# A nanobody interface with L-dopachrome isomerase

The starting design was a 121-residue nanobody modelled against a eukaryotic L-dopachrome isomerase. Its CDR2 lay along a target helix, while CDR3 reached over the adjoining loop. Every structure and binding outcome described here was computed, not measured.

Target sequence: MPYVEIKTNVQVQDHKQFIKELSSYSADALNKPMTYICVSLQDNLTMLFNDTDDPAYIANVTSIGLDTETIKKLSKEFSEFLEKELKVPNDRGYIFFHDPGRANVAWKGNTFG

Starting nanobody: QVQLVESGGGLVQAGDSLRLSCAASGLTFDDYFMGWFRQAPGREREFVASIGPYGFTFYGTDSVKGRFAISRDNAKNTMYLQMNSLKPEDTAVYYCAARNRYTESEEYSYWGQGTQVTVSS

Predicted complex (target, then binder):
């Protein structure tokens, strides 16, 4: 069920290519089938980080079963992806990780809990 | 049609190294997460390591971390397990397994026949 959302003030040239790459990378990094991966991108946002509108991002990574060790690994992996694909230094974005719990995610009319 | 063939097992002494190989055929290798599992007599099969198409690795218990290294060569449709500093408790049949990244299941659907690794003291 992973959901990966990227918000940025950067203009992404090829949206479809970006979300396809994000989806494939996320599936591998999270060790999940592609069939469960949902990704979204909002680019060209009005955004300040450290009182400047230089390139920046917010990322939200939601997946059931995230623990502390996994999050440490994912923070590096997603930071590297975003720096490469957005050309944003890794000190100009936050990545938020959420484990919503099985009971709090619905798909096909049922929860996972 | 899908075949996973393990090789590289054998009898070694504690402290030795072995490199296992898994040759895959009948599948598009880049679409698969590849994994190693092992089963000692009288015990449940346990996860050892896995590697995704982008090369991200995952390891089972702390006892294998730092001693075992999984890798894959997509050009050769082959996955490897480098096992260093082997211990008698590593004695098991080692299985290669594959899971398609596009299915709904997180369970591995293809399995090799296994290769025996025996570590004597």
């Amino acid at each position: 069920m992973p959901y990966v959302e990227i918000k940025t003030n950067v203009q992404v040239q090829d949206h479809k290519q970006f979300i396809k790459e994000l989806s494939s990378y996320s599936a591998d990094a999270l060790n999940k089938p592609m069939t469960y991966i949902c990704v979204s991108l909002q680019d060209n946002l009005t955004m300040l980080f450290n009182d400047t509108d230089d390139p920046a991002y917010i990322a939200n990574v939601t997946s059931i079963g995230l623990d502390t060790e996994t999050i440490k690994k994912l923070s590096k992996e997603f930071s590297e992806f975003l720096e490469k694909e957005l050309k944003v230094p890794n000190d100009r974005g936050y990545i938020f990780f959420h484990d919503p719990g099985r009971a709090n995610v619905a798909w096909k009319g049922n929860t996972f809990g | 049609q899908v075949q996973l063939v393990e090789s590289g097992g054998g009898l070694v002494q504690a402290g030795d190294s072995l490199r296992l190989s898994c040759a895959a055929s009948g599948l598009t290798f880049d679409d698969y997460f590849m994994g190693w599992f092992r089963q000692a007599p009288g015990r449940e099969r346990e996860f050892v390591a896995s590697i995704g198409p982008y090369g991200f690795t995952f390891y089972g218990t702390d006892s294998v971390k730092g001693r075992f290294a999984i890798s894959r060569d997509n050009a050769k449709n082959t996955m490897y397990l480098q096992m260093n500093s082997l211990k008698p408790e590593d004695t098991a049949v080692y299985y290669c397994a594959a899971r398609n990244r596009y299915t709904e299941s997180e369970e591995y659907s293809y399995w090799g026949q296994g290769t025996q690794v025996t570590v004597s003291s």

Residues were numbered sequentially along each chain, without an antibody numbering scheme. Binder Y54 and F56 covered target Y25 and D28, and CDR3 made backbone hydrogen bonds around target M34 to Y36. Each candidate carried one binder mutation and was compared with the parent sequence, the best design up to that point.

## The helix face and adjoining loop

The first candidate changed F to W at position 56 in CDR2, where the phenyl ring had rested against target Y25, D28, A29 and E77. Introducing tryptophan was predicted to lower binding sharply. The complex could not be modelled reliably, and the indole may have been too large for this space between helices.

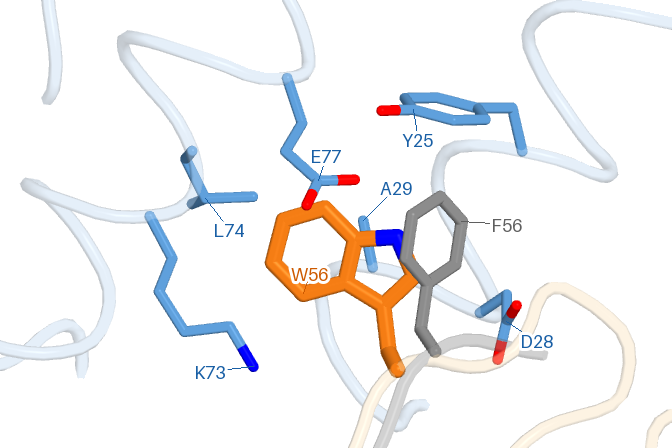
F to W at position 56 near target Y25, D28, A29 and E77, with the old side chain gray, the new one orange and target residues blue. These views use one predicted model apiece and draw its polar contacts as dashes; only those that persist from model to model count as bonds in the text.

R to S at position 101 in CDR3 removed an arginine that hydrogen-bonded to the target S24 backbone, lay against target M34 and paired with it backbone to backbone. Predicted affinity stood below that of the parent sequence. The binding arrangement was uncertain, but serine was presumably too short to reach S24.

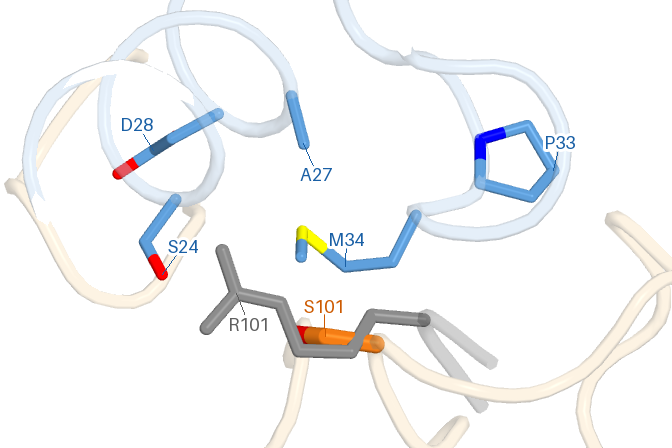
R to S at position 101, beside target S24 and M34.

R to I at position 101 replaced the same link to target S24 and M34 with a branched hydrocarbon. For this variant, computed affinity declined. Isoleucine kept both M34 contacts and binder Y54 gained a hydrogen bond to target S24, but the bond to the S24 backbone disappeared. Packing alone apparently could not replace arginine's polar tip.

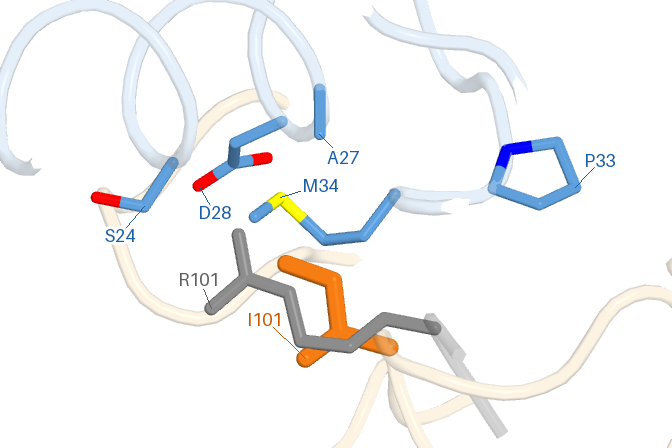
R to I at position 101, with target S24, P33 and M34.

F to Y at position 58 in CDR2 added a hydroxyl to the ring lying against target N31. Introducing it lowered predicted binding. Tyrosine retained that packing and added a hydrogen bond to the target A29 backbone, so the contacts did not explain the decline.

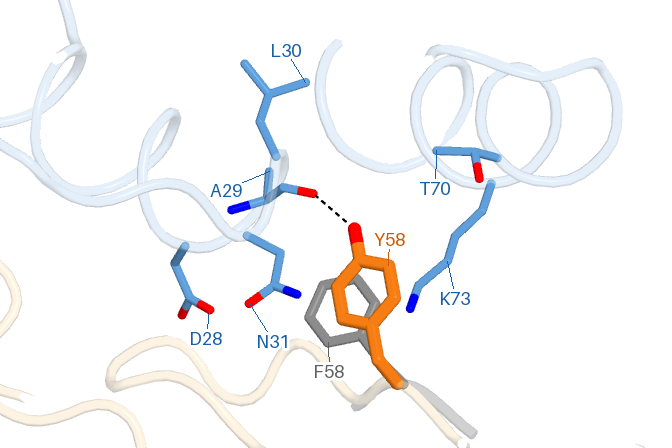
F to Y at position 58, near target A29 and N31.

E to R at position 106 in CDR3 reversed the charge of a residue that formed a salt bridge with target K32 and touched P33. Modelled affinity fell far below that of the parent sequence. No dependable structure emerged, and repulsion between arginine and lysine was a plausible cause.

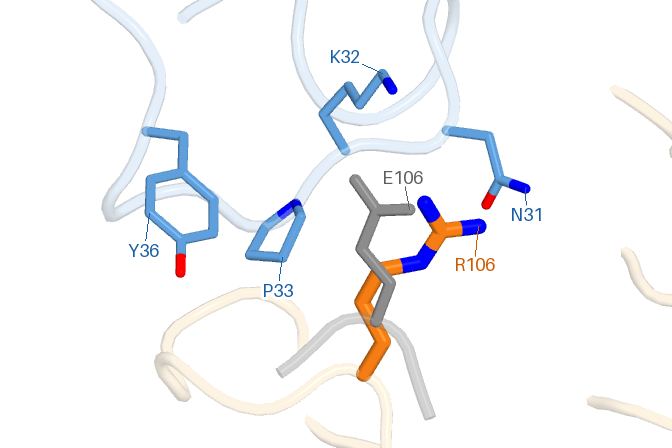
E to R at position 106, beside target K32 and P33.

S to Y at position 50 in CDR2 enlarged a residue that had only grazed target N31. For this variant, predicted affinity declined steeply. The nanobody could not be placed with confidence, perhaps because the ring crowded the target loop.

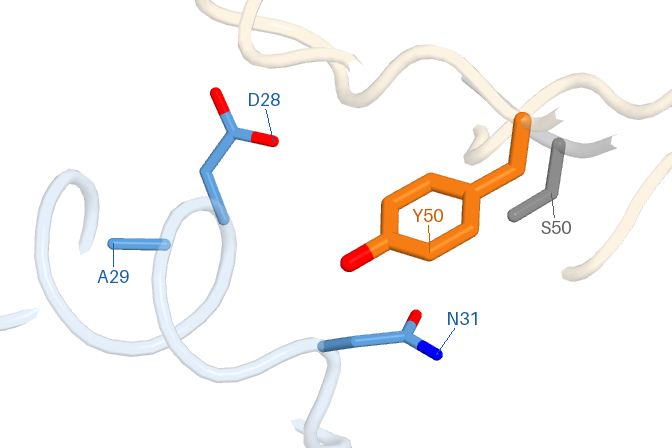
S to Y at position 50, near target D28, A29 and N31.

F to N at position 56 exchanged the ring against target Y25, D28, A29 and E77 for a small amide. Introducing asparagine was predicted to weaken binding greatly, and the modelled arrangement was unreliable. Together with the tryptophan result, this suggested a site suited to a nonpolar group of about phenylalanine's size.

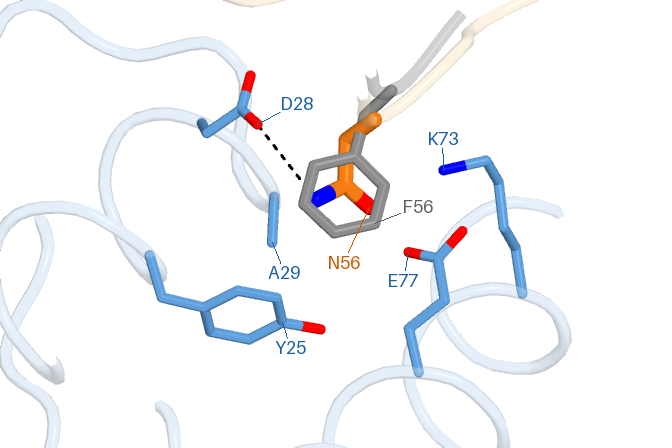
F to N at position 56, among target Y25, D28, A29 and E77.

## Around target D28 and N31

G to D at position 52 in CDR2 added a side chain where glycine had made only slight contact with target D28. Computed affinity stood far below that of the parent sequence. No trustworthy complex was obtained. Limited room was a likely cause, possibly compounded by repulsion between the two aspartates.

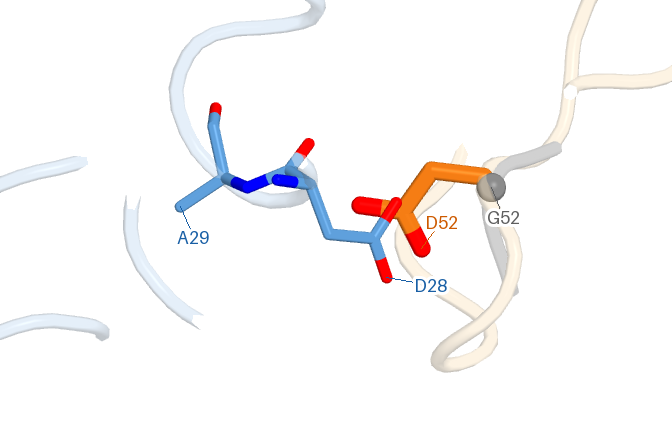
G to D at position 52, laid onto the earlier design's pose beside target D28 and A29.

P to A at position 53 in CDR2 removed a ring that had leaned on target D28. For this variant, predicted affinity held steady, and the mutation was not retained. Alanine bonded to D28 through its backbone, while binder Y54 and R101 gained hydrogen bonds to target S24 and Y54 lost its bond to target E21. These changes may have offset one another.

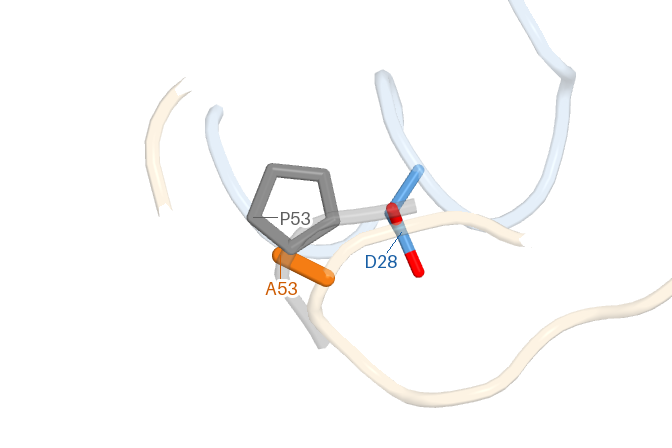
P to A at position 53, beside target D28.

R to Q at position 101 put a shorter, neutral side chain in place of the arginine spanning target S24 and M34. Introducing glutamine lowered predicted binding severely and left the arrangement unresolved. All three replacements lacked arginine's reach and charge, suggesting that one or both mattered, although the steeper loss with glutamine was unexplained.

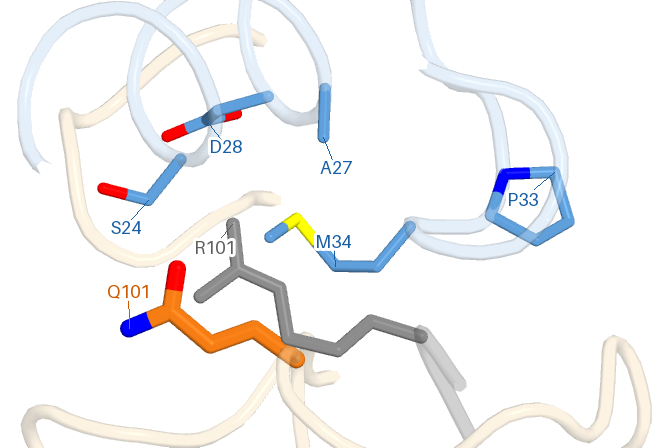
R to Q at position 101, near target S24, D28 and M34.

F to Y at position 33 in CDR1 added a hydroxyl to a ring that contacted target D28. Modelled affinity stood about level with that of the parent sequence, which was kept. Tyrosine preserved the contact and bonded to the backbones of target A27 and K32, perhaps merely repaying the cost of displacing water.

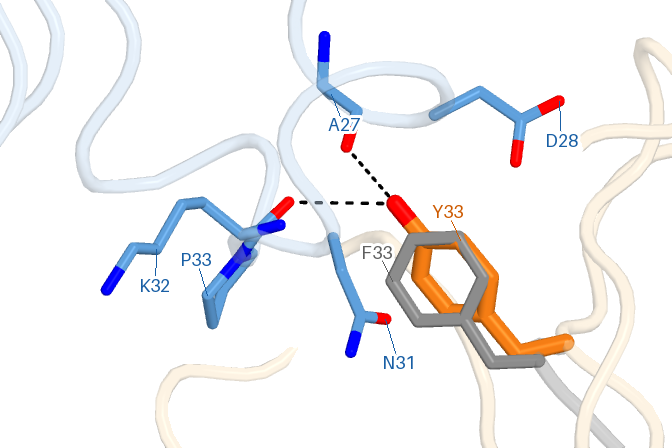
F to Y at position 33, with target A27, D28 and K32.

F to V at position 58 replaced the ring against target N31 with a short, branched group. For this variant, computed affinity declined sharply. Its placement was uncertain, but valine probably could not cover the asparagine as a flat ring did.

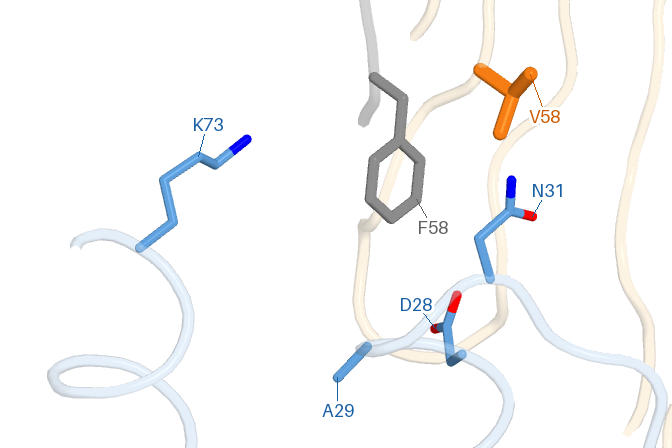
F to V at position 58, near target A29 and N31.

F to I at position 58 substituted a somewhat longer branched group for that same ring on target N31. Introducing isoleucine was predicted to cause a large loss of binding, again without a reliable structure. Since tyrosine had cost less than either aliphatic residue, aromatic shape seemed to matter more than hydrophobicity alone.

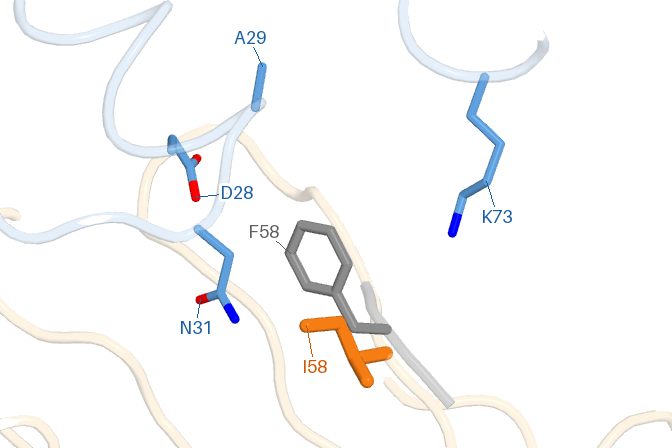
F to I at position 58, beside target N31 and K73.

G to L at position 52 placed an uncharged side chain where glycine had skimmed target D28. Predicted affinity fell far below that of the parent sequence, and no convincing arrangement was found. Similar losses with leucine and aspartate pointed to a need for glycine's small size or backbone flexibility.

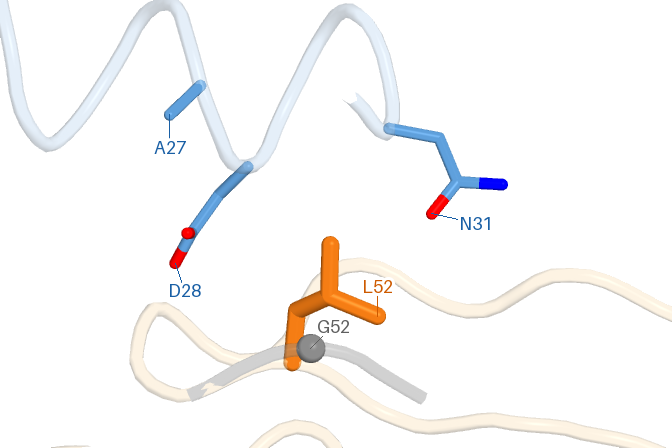
G to L at position 52, near target A27, D28 and N31.

F to I at position 33 exchanged the ring on target D28 for a smaller aliphatic group. For this variant, predicted affinity improved greatly, and it became the parent sequence. Isoleucine only brushed D28, while binder R101 gained a hydrogen bond to target S24. That bond had also appeared with alanine at position 53 without benefit, so the contacts did not fully explain the gain. Removing the ring may have let neighboring loops settle more favorably.

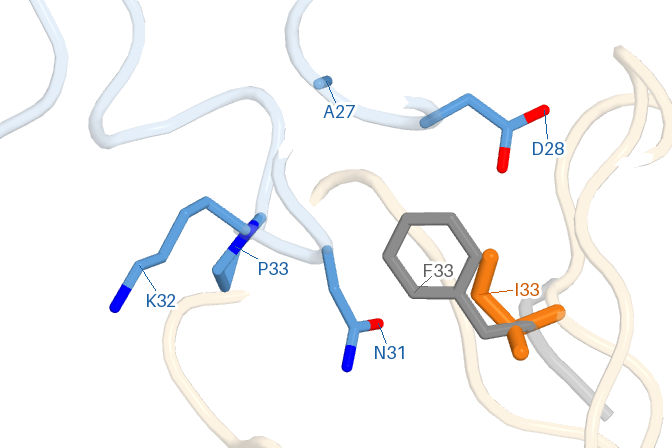
F to I at position 33, with target A27, D28 and N31.

## The surface around target Y25

With binder I33 in place, the next mutation was Y to D at position 54 in CDR2. Tyrosine had covered target E21, S24, Y25 and D28, hydrogen-bonding to E21 and, through its backbone, to D28. Introducing aspartate lowered predicted binding sharply. It kept its D28 contacts and bonded to S24, and binder F56 and T103 gained backbone bonds to target D28 and T35, respectively. Lost aromatic packing and a negative charge close to D28 probably outweighed these additions.

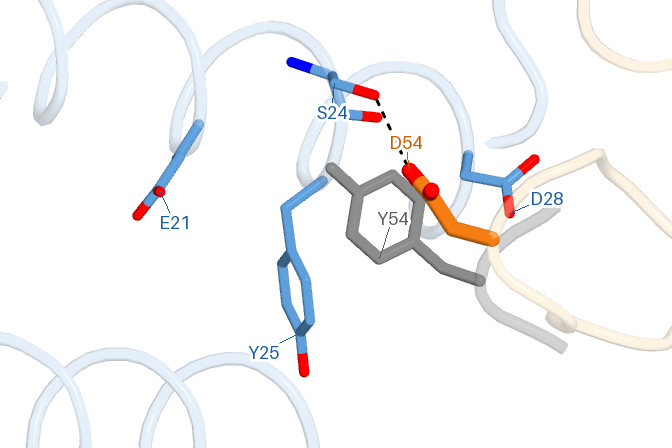
Y to D at position 54, among target E21, S24, Y25 and D28.

Y to W at position 54 enlarged the ring lying across target E21, S24, Y25 and D28. Computed affinity stood above that of the parent sequence, and the mutation was carried forward. Tryptophan gave up E21 but kept the other contacts, hydrogen-bonded to S24 and reached target F81. Its broader nonpolar face probably suited this partly aromatic surface.

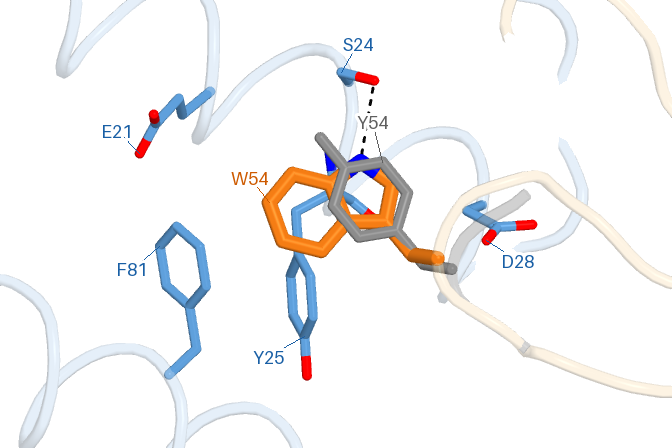
Y to W at position 54, with target S24, Y25 and F81.

W to F at position 54 replaced the indole that bonded to target S24 and covered Y25, D28 and F81. For this variant, predicted affinity declined, so tryptophan stayed. Phenylalanine still lay against S24, Y25 and D28 and kept the backbone bond to D28, but lost the S24 hydrogen bond and the F81 contact. Either loss could have contributed.

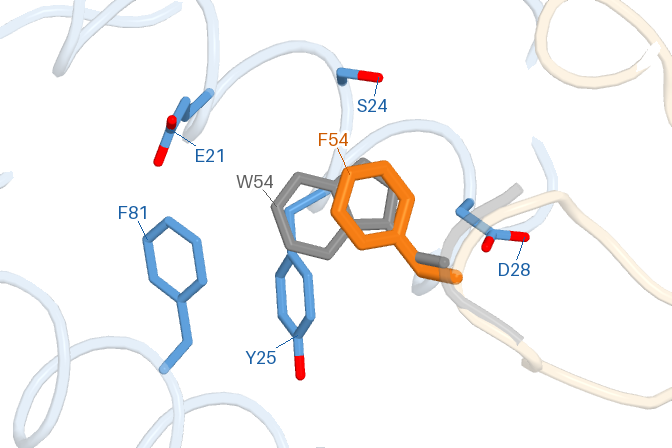
W to F at position 54, near target S24, Y25 and F81.

## What the predictions favored

The best design combined F to I at position 33 with Y to W at position 54. It was predicted to bind far better than the starting design, although its modelled interface was only moderately certain.

Final nanobody: QVQLVESGGGLVQAGDSLRLSCAASGLTFDDYIMGWFRQAPGREREFVASIGPWGFTFYGTDSVKGRFAISRDNAKNTMYLQMNSLKPEDTAVYYCAARNRYTESEEYSYWGQGTQVTVSS

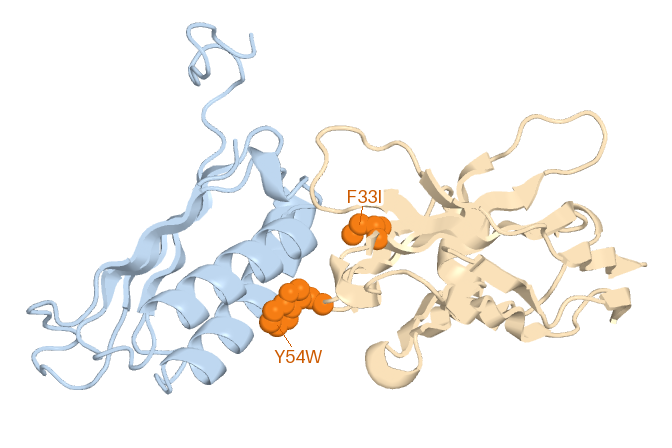
The final complex, with the target pale blue, the binder pale orange and side chains that differ from the start as orange spheres.

The predictions favored three aromatic binder residues: W54 over target S24, Y25, D28 and F81, F56 against target Y25, D28, A29 and E77, and F58 on target N31. Binder R101 supplied the long, positive side chain linking target S24 to M34, with binder Y102 and E104 resting on target M34 and Y36. At position 33, a compact aliphatic group was preferred to either ring tested, while position 53 tolerated proline or alanine.

The models disfavored added bulk at binder positions 50 and 52, acidic side chains close to target D28, and every replacement tried at 56, 58 and 101. They also disfavored arginine at position 106 near target K32, although the original salt bridge was not among the final design's main contacts. Overall, the predictions favored side chains shaped to fit the helix surface, and extra hydrogen bonds alone were no dependable route to improvement.